The target was an Apea-like HEPN domain-containing protein from an Omnitrophica bacterium, possibly a single domain of it: MTFLNEIYGTYRQVARFLTEMDATKGETHQLNSGRMSELNDYAYFILLFGQLEDFVNRKYEETIGQWDDPFEVTAFAHRVNLLYDQESEVTESILFYYDIRCDIAHGYAASGRLHKGIQISDVYEDIRVIVSGHA

The starting design was an 81-residue minibinder: QGDLFDYAVDEAEELIDYAKEDNNPETVLAVTQFVSAFLVAFTRARADDDDFDYREIVEELLGEDPTLDEGRDLLRRLRRR

Backbone model:
Amino acid sequence: MTFLNEIYGTYRQVARFLTEMDATKGETHQLNSGRMSELNDYAYFILLFGQLEDFVNRKYEETIGQWDDPFEVTAFAHRVNLLYDQESEVTESILFYYDIRCDIAHGYAASGRLHKGIQISDVYEDIRVIVSGHA
Amino acid sequence: QGDLFDYAVDEAEELIDYAKEDNNPETVLAVTQFVSAFLVAFTRARADDDDFDYREIVEELLGEDPTLDEGRDLLRRLRRR
């Protein structure tokens, strides 16, 4: 997906700017490049995972969803389990990232999941492999 | 103390203030890209919130980055307080 690469490219440009801003310090010390970088990671996680969400939902609608009752609500996790093997590494990765996305949506995750060492480069690569595999 | 969205808006507004005072085209461009990503990402993150009308934000982001002043106004709509 061409948007995935563009999003990741922009992430790297902004992340570099935030790092260089800390080195110059600007005219005030009120800016905290560490916090800005953390928030930038949250934002770009949502943008990158959004590409995966859109891919999964489109694939579901193009295959399984055309046979569903149009009034039945299907949870995202259910769609993933139907499209992929429930015990597969692909399913595990998608649902792991989905849990993080939901934490961010609820406003809880300012410190939680990033403390566990999740790197945006790894998120990008995982998503790129999934959408490129046509699974 | 802080809701993640209120905290993110506060930090983004400080960065906007920095860019306006610095008045460097490269700084303004980078901060505009930062604000645009925040707006798109956190609007998307809040899309399931029944009390949040995200449509106006999405319409104003139709493929163009906002100015710094437009970005500030749109960011303030992400606040919960």

The site was mostly helical. The binder's first helix lay against target Met21, Arg35, Met36 and Leu39, with its start near Ala105 and Gly107. Its second helix ran from target Phe17 across Ala43, Ile46 and Leu47 to the charged Glu53, Asp54 and Arg101. Binding was never measured; all structures and outcomes here are computed predictions.

## Design 1

Phe42→Asp/Arg44→Glu ranked far lower than the start, and the binder could not be placed reliably. Binder Arg44 had formed salt bridges with target Glu53 and Asp54, while Phe42 had grazed a largely nonpolar patch. Charge repulsion, burial of an acid, or both may have been responsible.

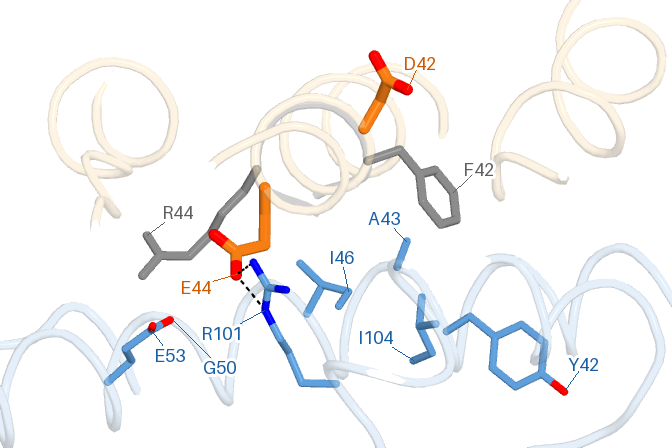
Phe42→Asp/Arg44→Glu near target Ala43, Glu53 and Ile104, with old side chains gray, new ones orange and target residues blue. Each close-up shows one of several predicted models, with close polar atoms joined by dashes; the text follows the consensus of the predictions, so the two can differ.

## Design 2

Phe5→Tyr was predicted to stabilize the complex. The ring still rested against target Ala105 and Gly107, and the tyrosine added a hydrogen bond to the Ala105 backbone. Gaining a polar contact while keeping the ring probably explained the benefit. This became the working design.

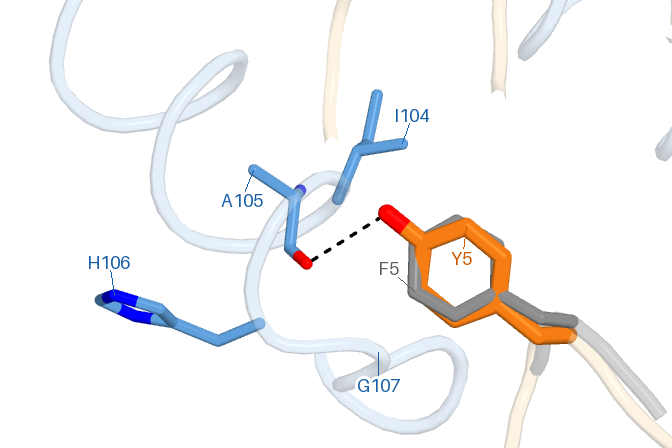
Phe5→Tyr beside target Ala105 and Gly107.

## Design 3

With Leu15→Phe, the modelled interaction got much weaker. The leucine had nestled against target Met21 and Met36, whereas the variant had no dependable binding mode. Although methionines are flexible, the space may have been too tight for a rigid ring.

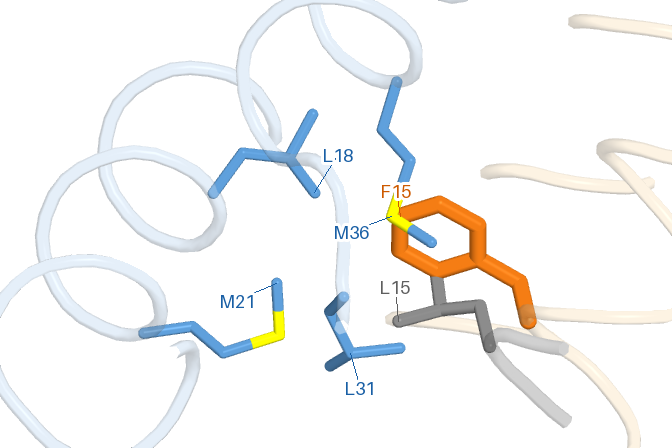
Leu15→Phe, overlaid on the earlier pose, near target Met21 and Met36.

## Design 4

Glu11→Lys/Ala45→Gly was predicted to be very harmful, leaving the binder's position uncertain. Lysine put a positive charge where glutamate had paired with target Arg35. Glycine, which tends to loosen helices, removed a methyl group that had touched target Ile46 and Ala105. Either could have mattered.

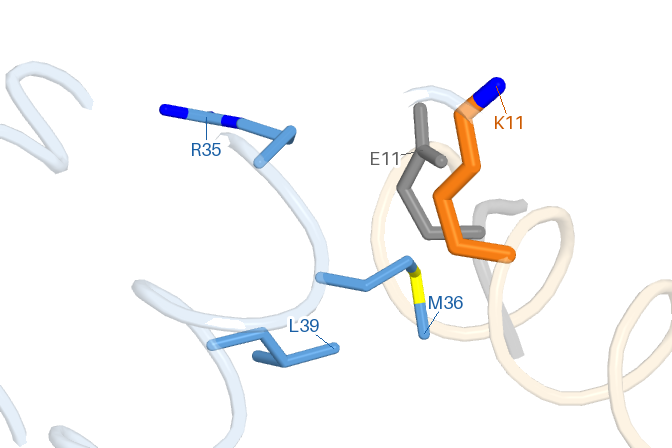
Glu11→Lys near target Arg35, Met36 and Leu39.

## Design 5

Ala8→Phe ranked far below the working design. The ring kept alanine's contact with target Leu39 and reached Tyr42, but binder Glu11 lost its salt bridge to target Arg35, and binder Tyr5 and Arg80 also lost contacts. The extra bulk may have displaced the helix.

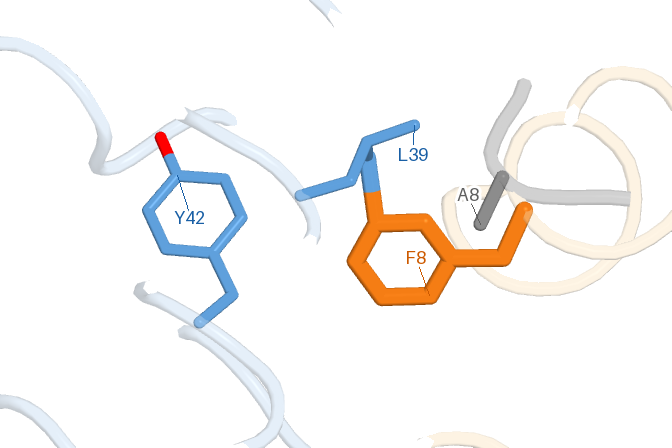
Ala8→Phe beside target Leu39 and Tyr42.

## Design 6

The modelled interaction got stronger with Glu14→Gln/Ala45→Leu, and both were carried forward. Leucine retained alanine's contacts with target Ile46 and Ala105 and extended to Arg101, while binder position 14 only skimmed the target before and after. Fuller packing by leucine seemed the likelier cause, though neither substitution was tested alone.

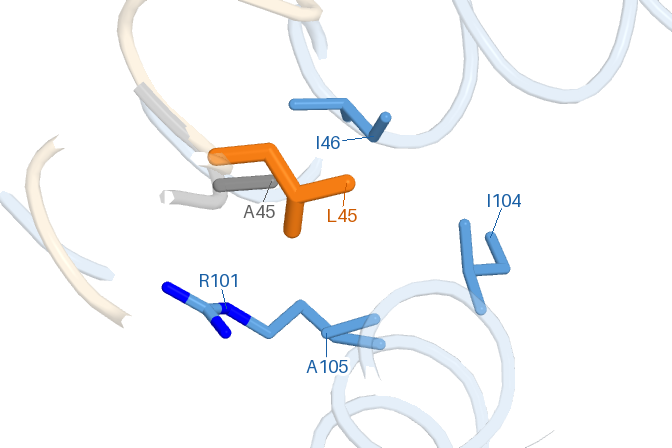
Ala45→Leu among target Ile46, Arg101, Ile104 and Ala105.

## Design 7

Ala8→Phe, on the updated working design, was predicted to destabilize the complex greatly. The ring pressed on target Leu39, which alanine now only brushed. Binder Tyr7 traded its contact with target Tyr108 for a hydrogen bond to Arg35, and binder Phe42 left target Ala43, suggesting a disturbed fit.

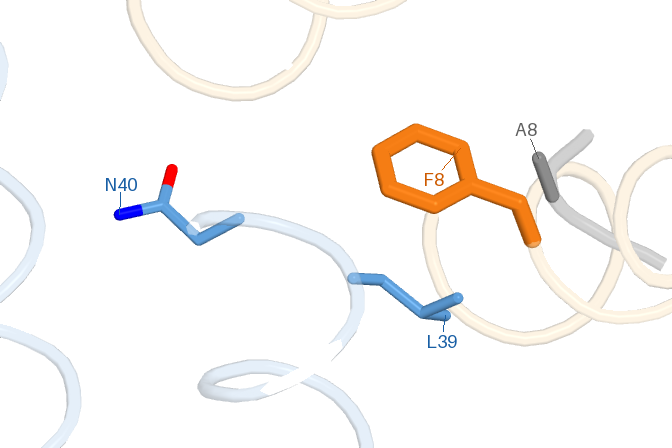
Ala8→Phe near target Leu39 and Asn40.

## Design 8

Ala8→Phe/Phe52→Val ranked lower. The new ring again met target Leu39, while contacts with target Tyr108 and Ala43 disappeared. Binder position 52, in a loop, had no lasting contact in either form, so it was unclear why this drop was milder.

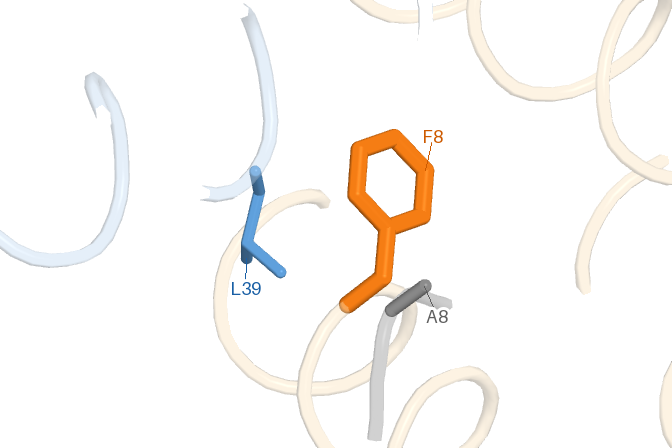
Ala8→Phe beside target Leu39.

## Design 9

Leu29→Gln/Glu60→Arg was predicted to be helpful, and the pair joined the working design. Neither position, in the binder's second and third helices, steadily touched the target before or after. Binder Leu4 regained packing against target Tyr42 and Gly107 and a backbone hydrogen bond to Gly107, while contacts with target Tyr108 were lost. Any link to the substitutions was indirect and unexplained.

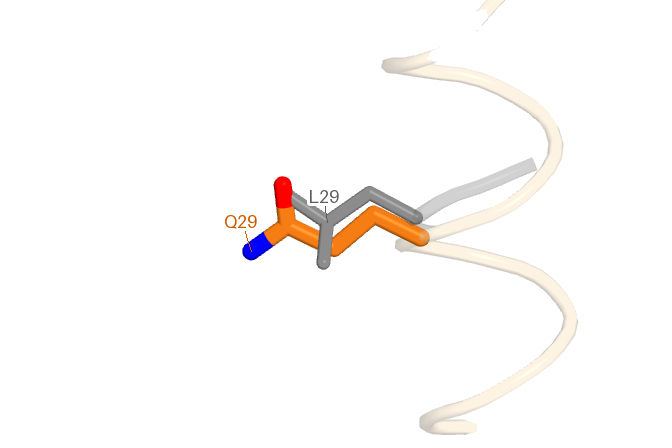
Leu29→Gln, with no target residue near enough to draw.

## Design 10

Tyr7→Glu/Asp17→Ala made the modelled interaction much weaker. Glutamate formed a salt bridge with target Arg35 but gave up tyrosine's packing on Leu39; alanine lost a glancing contact with target His29. Binder Leu4 and Tyr5 also lost their hydrogen bonds to the target backbone. The new charge pair apparently could not compensate.

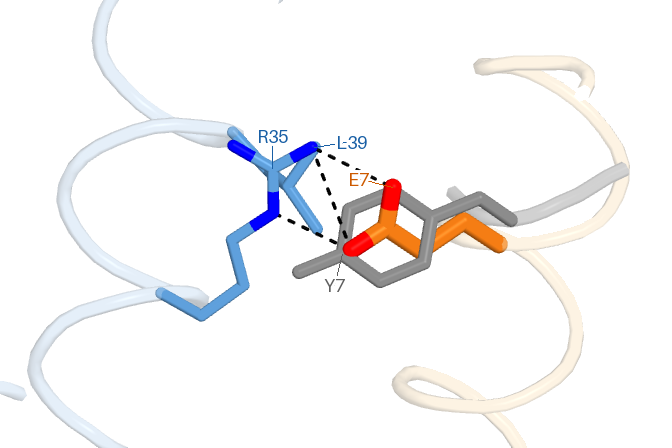
Tyr7→Glu beside target Arg35 and Leu39.

## Design 11

Leu15→Phe/Gln33→Gly ranked far lower and yielded no trustworthy placement. The leucine had lain against target Met21 and Met36, and the glutamine had touched target Thr10 and hydrogen-bonded to Gln13. The result echoed Leu15→Phe alone, though glycine may have contributed.

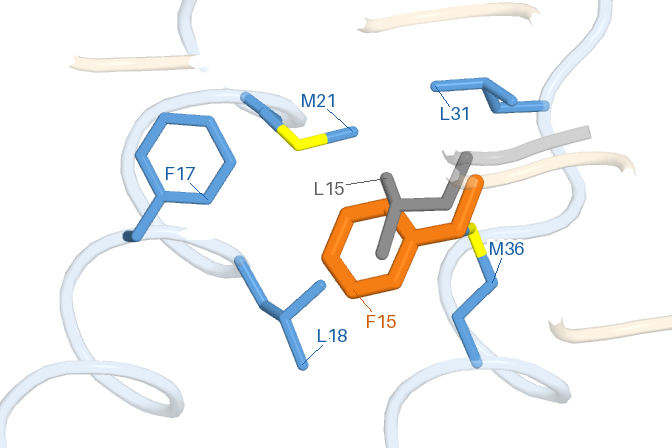
Leu15→Phe among target Leu18, Met21, Leu31 and Met36.

## Design 12

Asp17→Asn/Arg80→Tyr was predicted to be strongly destabilizing, and no clear docking emerged. Binder Arg80 had hydrogen-bonded to the backbone of target His106, whereas Asp17 had scarcely reached target His29. Losing the arginine was a plausible cause, but was not tested separately.

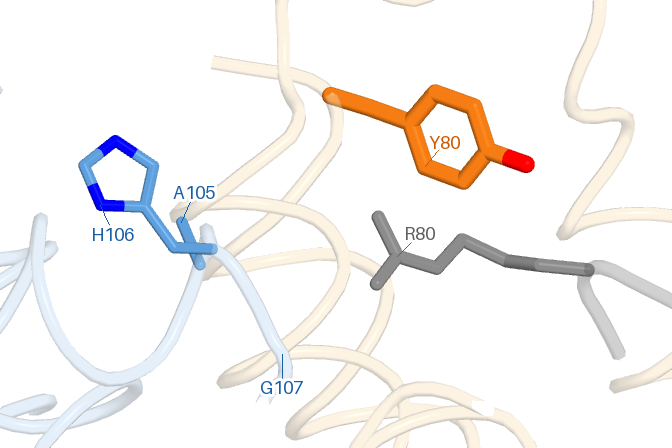
Arg80→Tyr, overlaid on the earlier pose, near target Ala105, His106 and Gly107.

## Design 13

Together, Ala8→Phe/Gln33→Gly weakened the modelled interaction sharply. Phenylalanine touched target Leu39, as alanine had, while glycine gave up the contacts with target Thr10 and Gln13. Binder Leu4 also came away from target Gly107. Crowding on one helix may have compounded lost contacts on the other.

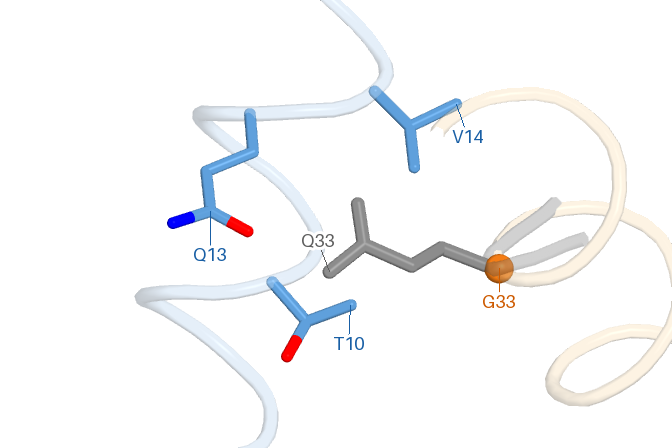
Gln33→Gly near target Thr10, Gln13 and Val14.

## Design 14

Tyr7→Glu/Ala8→Phe was predicted to be harmful. Binder Glu7 gained a salt bridge to target Arg35 as binder Glu11 lost its own. The ring reached target Tyr42, but the hydrogen bond to target Gly107 vanished. New contacts seemed to come at the expense of old ones.

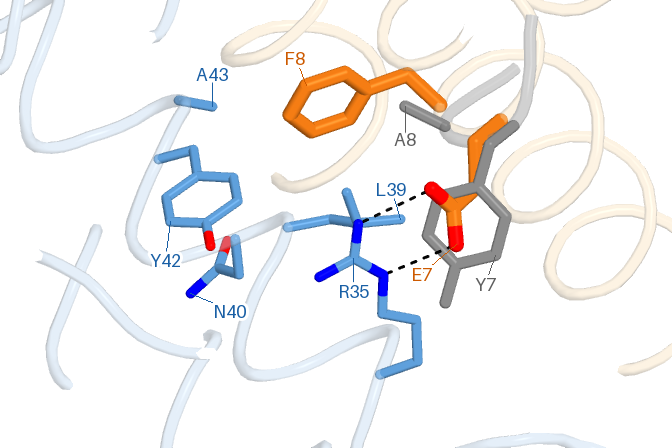
Tyr7→Glu/Ala8→Phe near target Arg35, Leu39 and Tyr42.

## Design 15

Ala8→Phe alone ranked far below the current working design. Although the ring added target Tyr42 to its Leu39 contact, the hydrogen bonds to target Gly107 and Ala105 both broke. A large side chain here probably kept the first helix from seating properly.

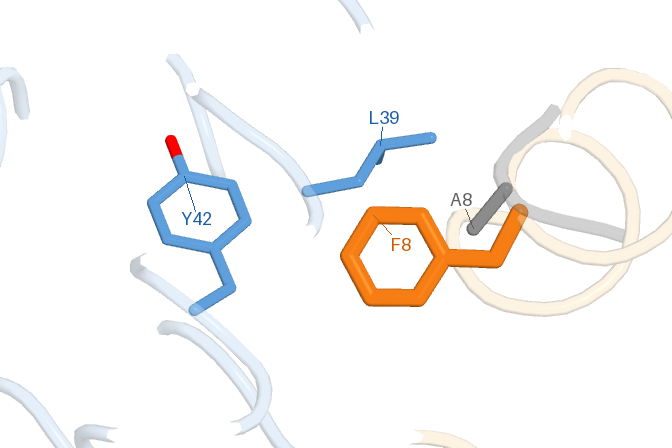
Ala8→Phe with target Leu39 and Tyr42.

## Design 16

Tyr5→Thr/Glu11→Gln was predicted to destabilize the complex severely. The short threonine kept none of tyrosine's contacts with target Ala105 and Gly107. Glutamine still lay against target Met36 and Leu39 but, being neutral, lost the salt bridge to Arg35. The two losses could not be weighed separately.

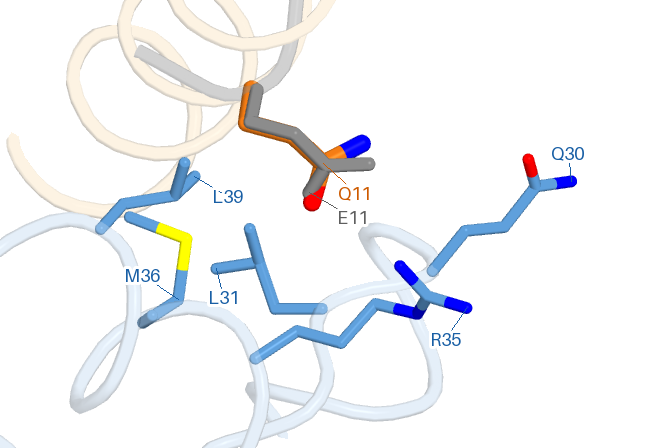
Glu11→Gln near target Arg35, Met36 and Leu39.

## Design 17

Gly2→Val/Arg44→Glu was predicted to be harmless, ranking about the same, and was not kept. Glutamate lost arginine's salt bridges to target Glu53 and Asp54 and sat near the like-charged Glu53. Valine, replacing a loop glycine that hardly met the target, made a backbone hydrogen bond with target Ala109. Either that offset the loss or the bridges mattered little, casting suspicion on Phe42→Asp in design 1.

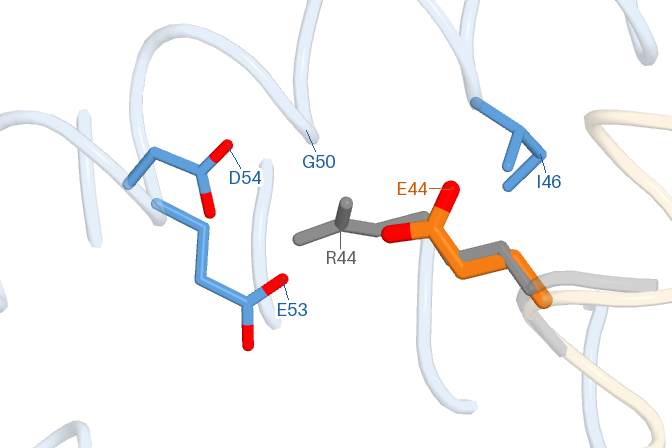
Arg44→Glu near target Gly50, Glu53 and Asp54.

## Design 18

With Gln33→Gly alone, the modelled interaction became much weaker. Packing on target Thr10 and the hydrogen bond to Gln13 disappeared, with no contact changes elsewhere. Those losses, perhaps with a loosened second helix, likely accounted for the drop.

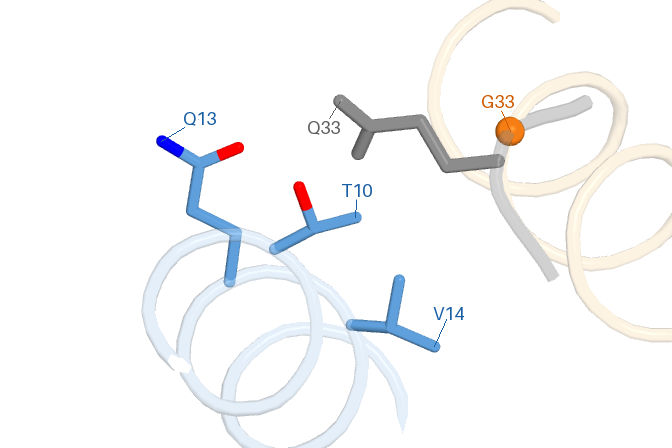
Gln33→Gly beside target Thr10, Gln13 and Val14.

## Design 19

Leu4→Val/Tyr7→Phe ranked far lower. The shorter valine still touched target Gly107, but lost the hydrogen bond to it and the packing on Tyr42, Ile104 and Ala109. Phenylalanine preserved tyrosine's contacts with target Arg35 and Leu39, while binder Tyr5 let go of target Ala105. This pattern pointed toward the valine without isolating it.

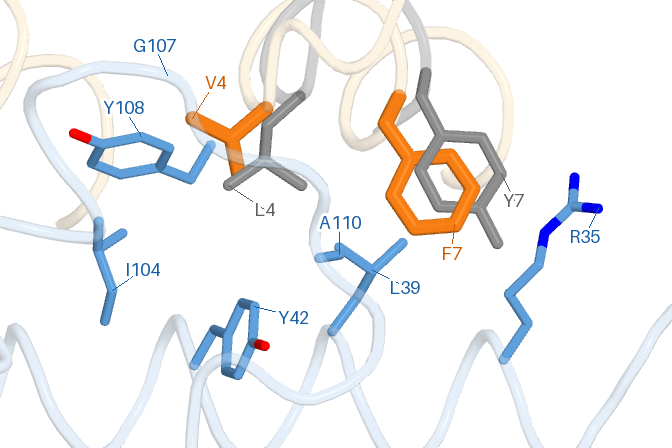
Leu4→Val/Tyr7→Phe near target Arg35, Leu39, Tyr42, Ile104 and Gly107.

## What the predictions favored

Design 9 was the best overall and ranked far above the start, carrying Phe5→Tyr/Glu14→Gln/Leu29→Gln/Ala45→Leu/Glu60→Arg: QGDLYDYAVDEAEQLIDYAKEDNNPETVQAVTQFVSAFLVAFTRLRADDDDFDYREIVERLLGEDPTLDEGRDLLRRLRRR

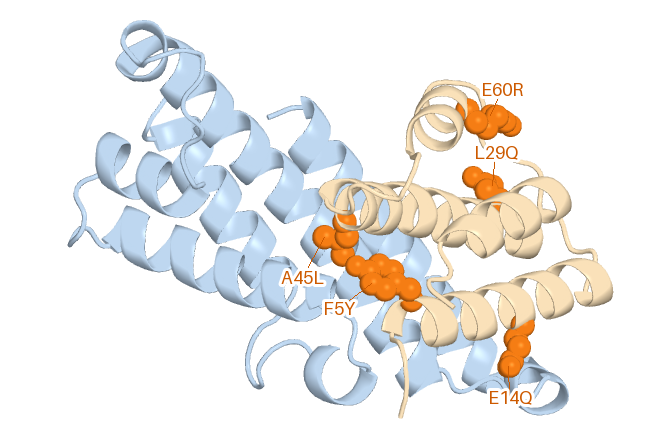
The final complex, with the target pale blue, the binder pale orange and side chains that differ from the start as orange spheres.

On the binder's first helix, the predictions favored leucine at 4 and tyrosine at 5, hydrogen-bonded to the backbone of target Gly107 and Ala105. The tyrosine was the only gain shown in isolation. The best design also kept an aromatic ring at 7 and a small alanine at 8 against target Leu39, glutamate at 11 opposite target Arg35, and leucine at 15 against target Met21 and Met36.

On the second helix, they favored glutamine at 33 reaching target Gln13, followed by a nonpolar face that included binder Phe34, Ala41, Phe42 and Leu45. Binder Asp48 paired with target Arg101, and binder Arg80, in a loop, held the backbone of target His106. The need for arginine at binder position 44 was less clear.

The predictions argued most directly against phenylalanine at binder positions 8 and 15 and glycine at 33. Paired substitutions also cautioned against acids at 7 or 42, shorter side chains at 4 or 5, and loss of the charge at 11 or 80. Above all, added contacts did not pay when they came with a loosened hold on the target backbone around Ala105 and Gly107.